# Edits to a minibinder against a PemK/MazF family toxin

The target was a bacterial PemK/MazF family toxin of a type II toxin-antitoxin system.

Target sequence: MKPWEIWTGDLFGPHPCVIVSNAGRAERKNRVVVLKCTTIYSGDASPNEFEAVLDESDGLDRKTRCTCDLLFTVDKTGLKNRRGEVAHARRRDIAQKIIRGLCIAGL

Starting binder sequence: SENEREGEKIAKAFIKALEKDDKKGIREILEELAELVDKNWDVLKLAIKFILKEFKGVSKKVKKRYGLLVEQIKTVYEIFFD

All structures and outcomes described here were computed predictions, and none was measured in a laboratory.

## G57→K

The first design carried G57→K in helix 3 of the binder, and its predicted binding was weaker than that of the starting sequence. Neither the glycine nor the lysine made a consistent contact with the target, so the contacts did not explain the loss. The starting sequence remained the working design.

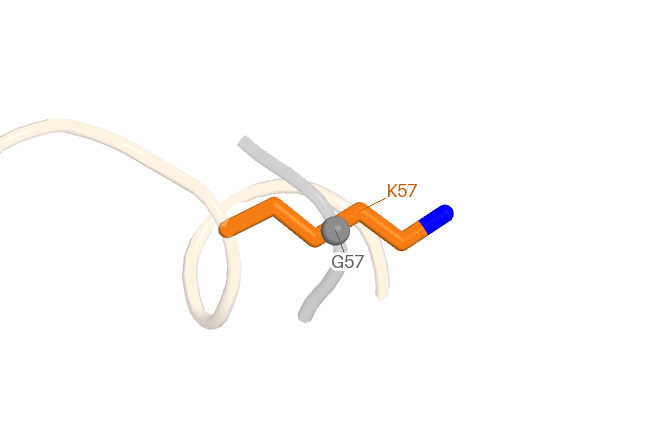
G57→K is shown with no target residue near enough to draw; in the close-ups, the old side chain is gray, the new one orange and target residues blue. Each close-up shows one of several predicted models, with close polar atoms joined by dashes; the text follows the consensus of the predictions, so the two can differ.

## L33→E

L33→E, in binder helix 2, had a strongly negative predicted effect and was discarded. Both the leucine and the glutamate only grazed target I99, but the surrounding contacts shifted. Binder L30 and E31 lost target I104, and binder L69 lost target C103, while new contacts included binder L30 with target L102 and binder L44 with target I99. A charge at this hydrophobic position may have disturbed how the binder's helices sat against each other and the target.

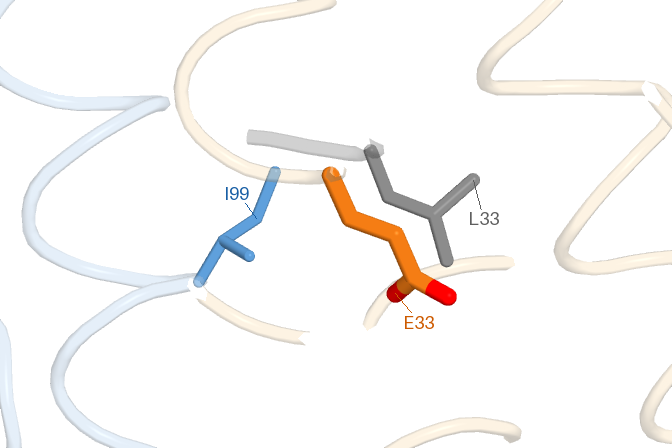
L33→E is shown with target I99.

## E31→R

With E31→R in helix 2, the design was expected to be a much weaker binder. The glutamate had formed a salt bridge with target R100 and rested against target I104, whereas the arginine touched only target C103. The neighboring salt bridge from binder E35 to R100 also disappeared, as did the contacts of binder V37 with target R92 and binder E78 with target N22. Reversing the charge probably replaced attraction to R100 with repulsion. The working design kept E31.

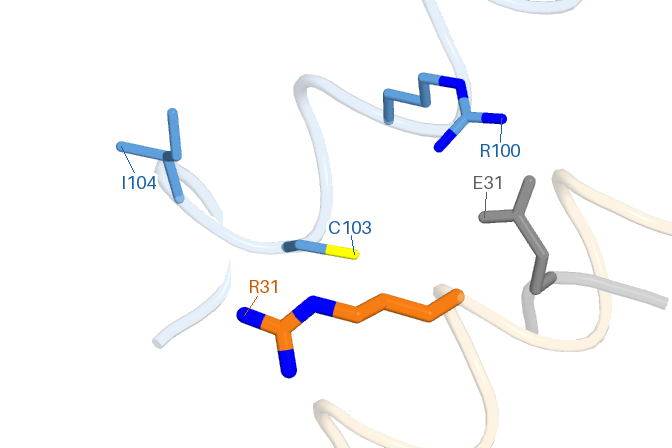
E31→R is shown with target R100, C103 and I104.

## V76→M/I79→E

Predicted binding was much weaker after V76→M/I79→E, both in helix 4. Binder V76 had lain against target I99. Binder I79 had occupied a hydrophobic patch formed by target V20, V33 and L71, with its backbone hydrogen bonded to target N22. The edited binder could not be placed reliably on the target, leaving no new contacts to interpret. Burying a carboxylate in that patch was a plausible cost, but its effect could not be separated from that of the longer methionine. Neither edit was kept.

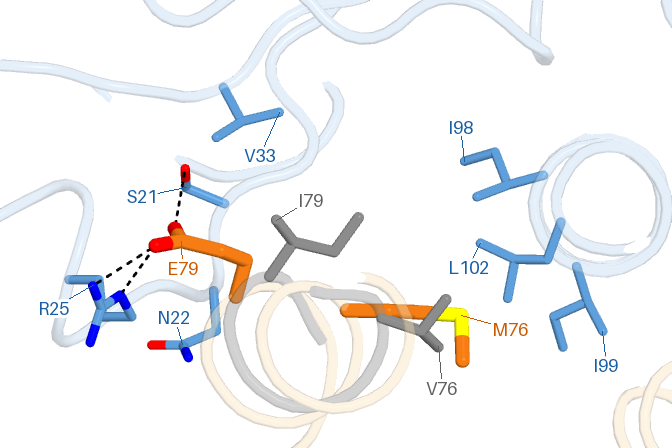
V76→M/I79→E is shown with target S21, N22, R25, V33, I98, I99 and L102.

## V37→E/V76→W

The predicted effect of V37→E/V76→W was strongly negative, and the pair was dropped. In the working design, V37 in helix 2 sat against target R92, A95 and Q96, and binder V76 met I99 on the same target helix. No dependable arrangement of the complex emerged after the edits. The glutamate may have suited the surface around A95 poorly despite the nearby arginine, or the tryptophan may have been too bulky beside I99.

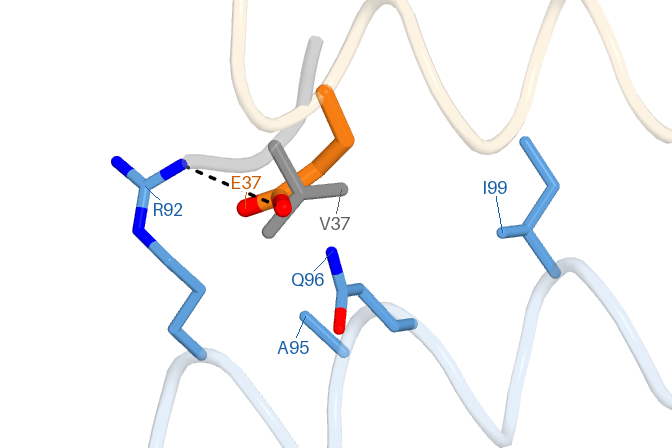
V37→E is shown with target R92, A95, Q96 and I99.

## A34→L/L44→F

A34→L/L44→F gave a design expected to bind much more weakly. Binder A34 had fitted against target I99 and R100 and made a backbone hydrogen bond to target Q96, while L44 in binder helix 3 had only brushed I99. The position of the edited binder was uncertain. Both edits added bulk near I99, so crowding was a reasonable explanation, although neither could be blamed individually. The working design was unchanged.

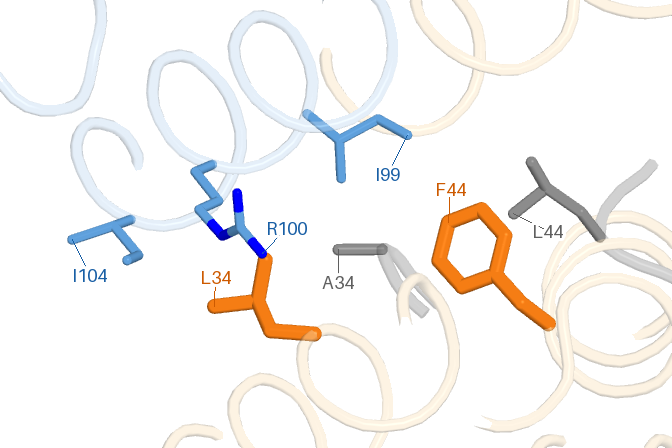
A34→L/L44→F is shown with target I99, R100 and I104.

## V37→L/E78→F

The next design combined V37→L/E78→F, and predicted binding was far weaker. Before the edits, binder V37 contacted target R92, A95 and Q96, and E78 in binder helix 4 hydrogen bonded through its backbone to target N22. Afterward, the complex was too uncertain for contacts to be assigned. Leucine changed the shape of one hydrophobic contact and phenylalanine replaced a charge with a large ring, but which mattered more was unresolved. Both were set aside.

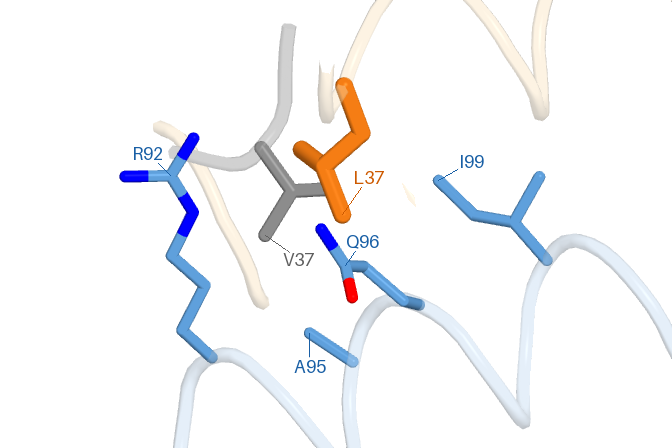
V37→L is shown with target R92, A95, Q96 and I99.

## V37→W/W41→Y

V37→W/W41→Y had a negative predicted effect and was not carried forward. The tryptophan at binder position 37 still lay against target R92 and A95 but lacked the valine's contact with target Q96. Position 41, in binder helix 3, had no persistent target contact with either aromatic residue. Elsewhere, binder E31 gained packing against target R100. Losing the Q96 contact may have contributed, although an effect of the tyrosine within the binder could not be excluded.

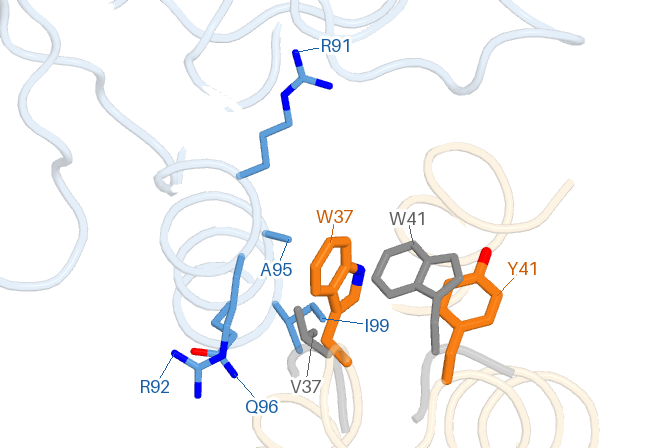
V37→W/W41→Y is shown with target R91, R92, A95, Q96 and I99.

## L44→K

The single edit L44→K made predicted binding much weaker. The leucine had made only marginal contact with target I99, yet with lysine the binder had no well-defined placement on the target. So small a contact seemed unlikely to account for the loss. More probably, L44 supported the hydrophobic packing behind the binding face, where a charge would be costly. The leucine was retained.

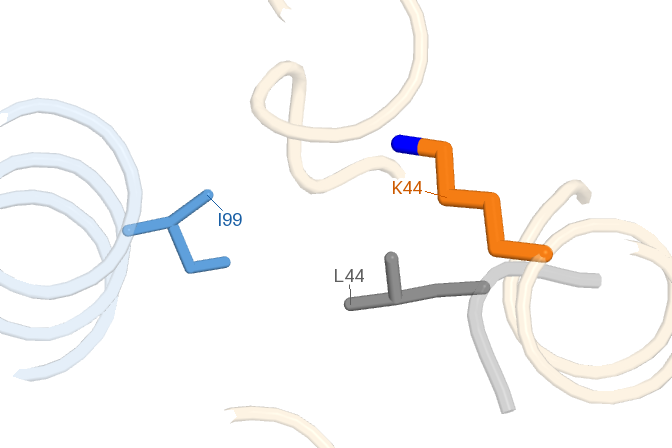
L44→K is shown with target I99.

## F80→I/D82→E

At the binder's C-terminal end, F80→I/D82→E had a strongly negative predicted effect. Binder F80 had spanned target A95, I98 and I99, whereas the isoleucine reached only A95. Binder D82 had made a backbone hydrogen bond to target R28, and the glutamate held no lasting contact. Among other shifts, binder V76 gained target I98, while binder L30 and E31 lost target I104. The smaller isoleucine probably covered the hydrophobic surface less well than the aromatic ring, although the two edits were not tested separately. Neither was adopted.

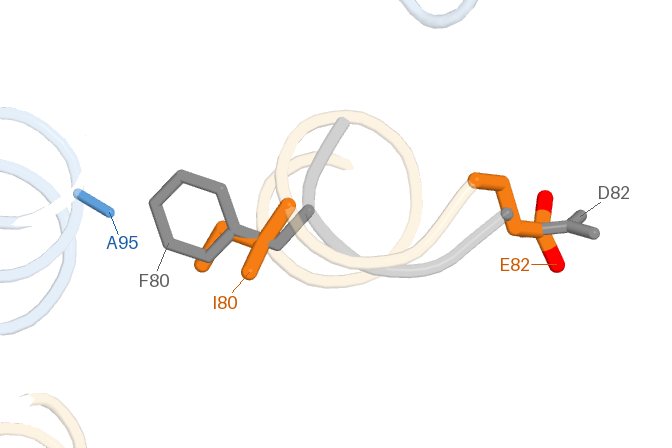
F80→I/D82→E is shown with target A95, with the old binder superimposed on the new pose.

## I79→Q

The design carrying I79→Q was expected to be a far weaker binder. The glutamine kept the main-chain pairing with target N22 and the contact with target V33, and it added a hydrogen bond to target S21. It lost target V20 and L71, however, along with the other hydrogen bond to N22. Farther away, binder L30 and E31 no longer met target I104. The new polar contact apparently did not compensate for the lost hydrophobic packing, a reading consistent with the earlier design containing glutamate here. I79 stayed in the working design.

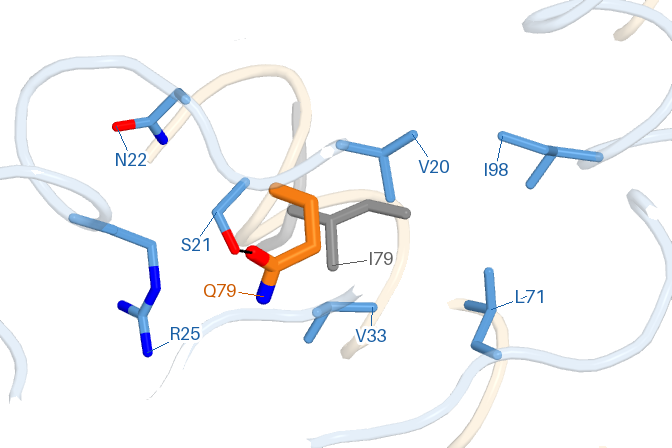
I79→Q is shown with target V20, S21, N22, R25, V33, L71 and I98.

## V37→M

V37→M, made alone, weakened predicted binding greatly and was rejected. The valine had nestled against target R92, A95 and Q96, whereas the methionine design yielded no trustworthy binding geometry. Together with the paired edits to glutamate, leucine and tryptophan, this suggested a preference for the compact, branched shape of valine. Size alone was an incomplete explanation, because the design containing the larger tryptophan had kept a defined interface and lost less.

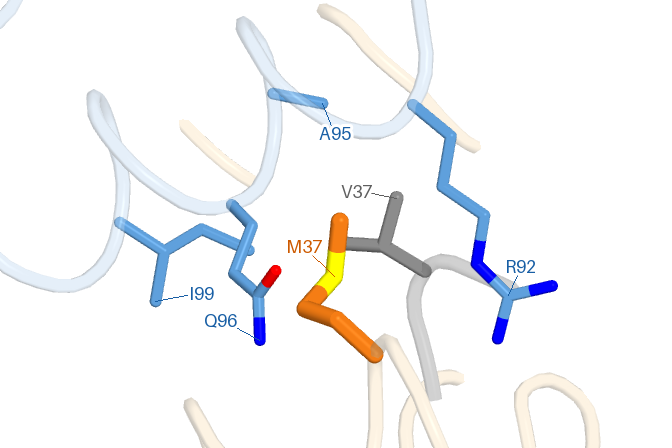
V37→M is shown with target R92, A95, Q96 and I99.

## L69→E/Q72→R

Predicted binding was stronger after L69→E/Q72→R, both in helix 4, and this became the working design. Binder L69 had rested against target C103 and L107, whereas the glutamate only skimmed L107. Binder R72 did what the glutamine had done, lying against target L102 and hydrogen bonding to its backbone. Binder V37 also lost its contact with target A95.

These contacts did not explain the gain. Positions 69 and 72 were about a helical turn apart, so opposite charges there might have stabilized the helix, and arginine might have been a better partner for the target backbone. Neither edit could be credited alone.

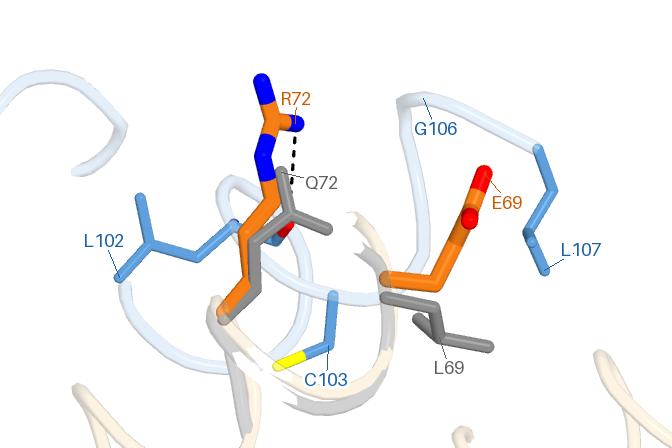
L69→E/Q72→R is shown with target L102, C103, G106 and L107.

## W41→L

Added to the new working design, W41→L had a strongly negative predicted effect. The tryptophan had made no regular contact with the target, and the leucine touched target R92 only lightly. The larger changes lay in binder helix 2, where R27, L30 and E31 all lost target I104 and L30 gained target L102. The large ring may have helped hold that helix in position from within the binder. W41 was retained.

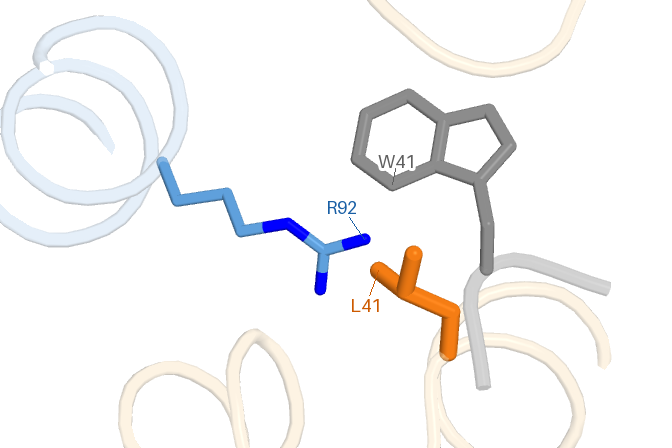
W41→L is shown with target R92.

## A34→V

With A34→V in helix 2, the design was expected to be a stronger binder, and the edit joined L69→E/Q72→R in the working design. Just before this edit, the alanine lay against target R100 and made a backbone hydrogen bond to target Q96. Valine preserved both interactions and added packing against target Q96 and I99. Binder V76 also gained target L102, although binder R27 lost target I104 and binder E35 lost its salt bridge to R100.

The two extra methyl groups probably filled space against the target helix. The earlier leucine may have exceeded that space, but its pairing with L44→F left the size limit uncertain.

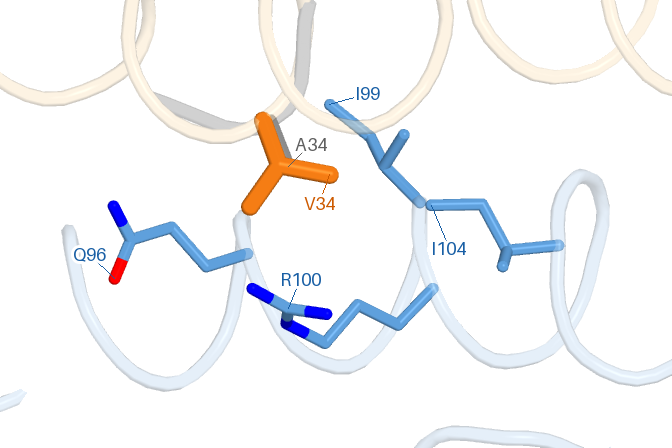
A34→V is shown with target Q96, I99, R100 and I104.

## G25→K

G25→K, in binder helix 2, left predicted binding essentially unchanged. Neither residue engaged the target consistently, which fitted a position outside the interface with room for a long, charged side chain. The edit was not carried forward.

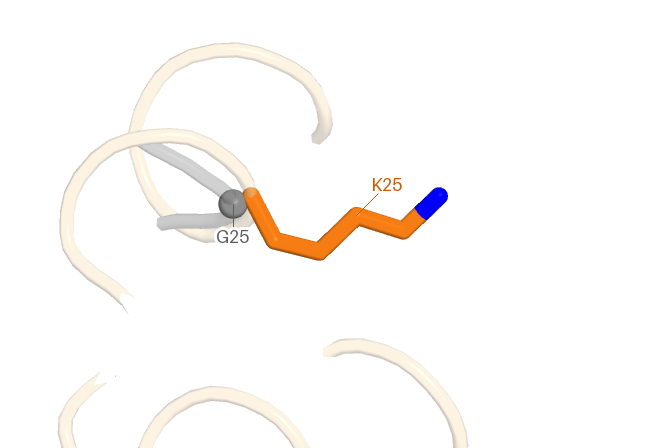
G25→K is shown with no target residue close enough to be drawn.

## The design with A34→V/L69→E/Q72→R

The best design overall carried A34→V/L69→E/Q72→R. Its predicted binding was much stronger than that of the starting sequence, and its interface was modelled with confidence.

Final binder sequence: SENEREGEKIAKAFIKALEKDDKKGIREILEELVELVDKNWDVLKLAIKFILKEFKGVSKKVKKRYGLEVERIKTVYEIFFD

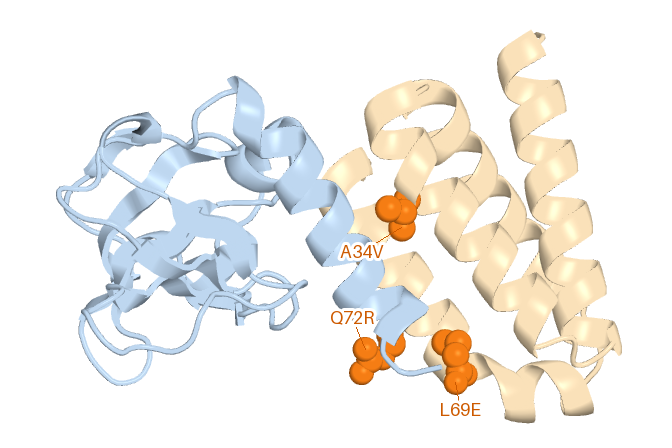
The whole final complex is shown with the target in pale blue, the binder in pale orange and the side chains that differ from the start as orange spheres.

## What the predictions favored against this target

The predictions favored a binder whose helices 2 and 4 covered the target from R92 to L107 with closely fitted hydrophobic side chains. Binder L30 covered target C103, I104 and L107, binder V76 met target I99 and L102, and the ring of binder F80 spanned target A95, I98 and I99. Valine was the preferred residue among those tried at binder positions 34 and 37, both beside target Q96. At a second patch, binder position 79 called for a hydrophobic side chain such as isoleucine against target V20 and V33.

Polar interactions bordered this surface. The favored design paired acidic binder residues with target arginines, E31 with R100 and D38 with R92, while binder R72, introduced together with E69, hydrogen bonded to the backbone of target L102. The binder backbone at E78, I79 and D82 added hydrogen bonds to target N22, R25 and R28.

The predictions argued against a positive charge at binder position 31, a polar residue at 79 and methionine at 37. Larger residues at 76, leucine at 34 and a smaller residue at 80 were also suspect, though tested only in pairs. Binder L33, W41, L44 and G57 were best left alone: they made little or no contact with the target, yet a single edit at each weakened predicted binding.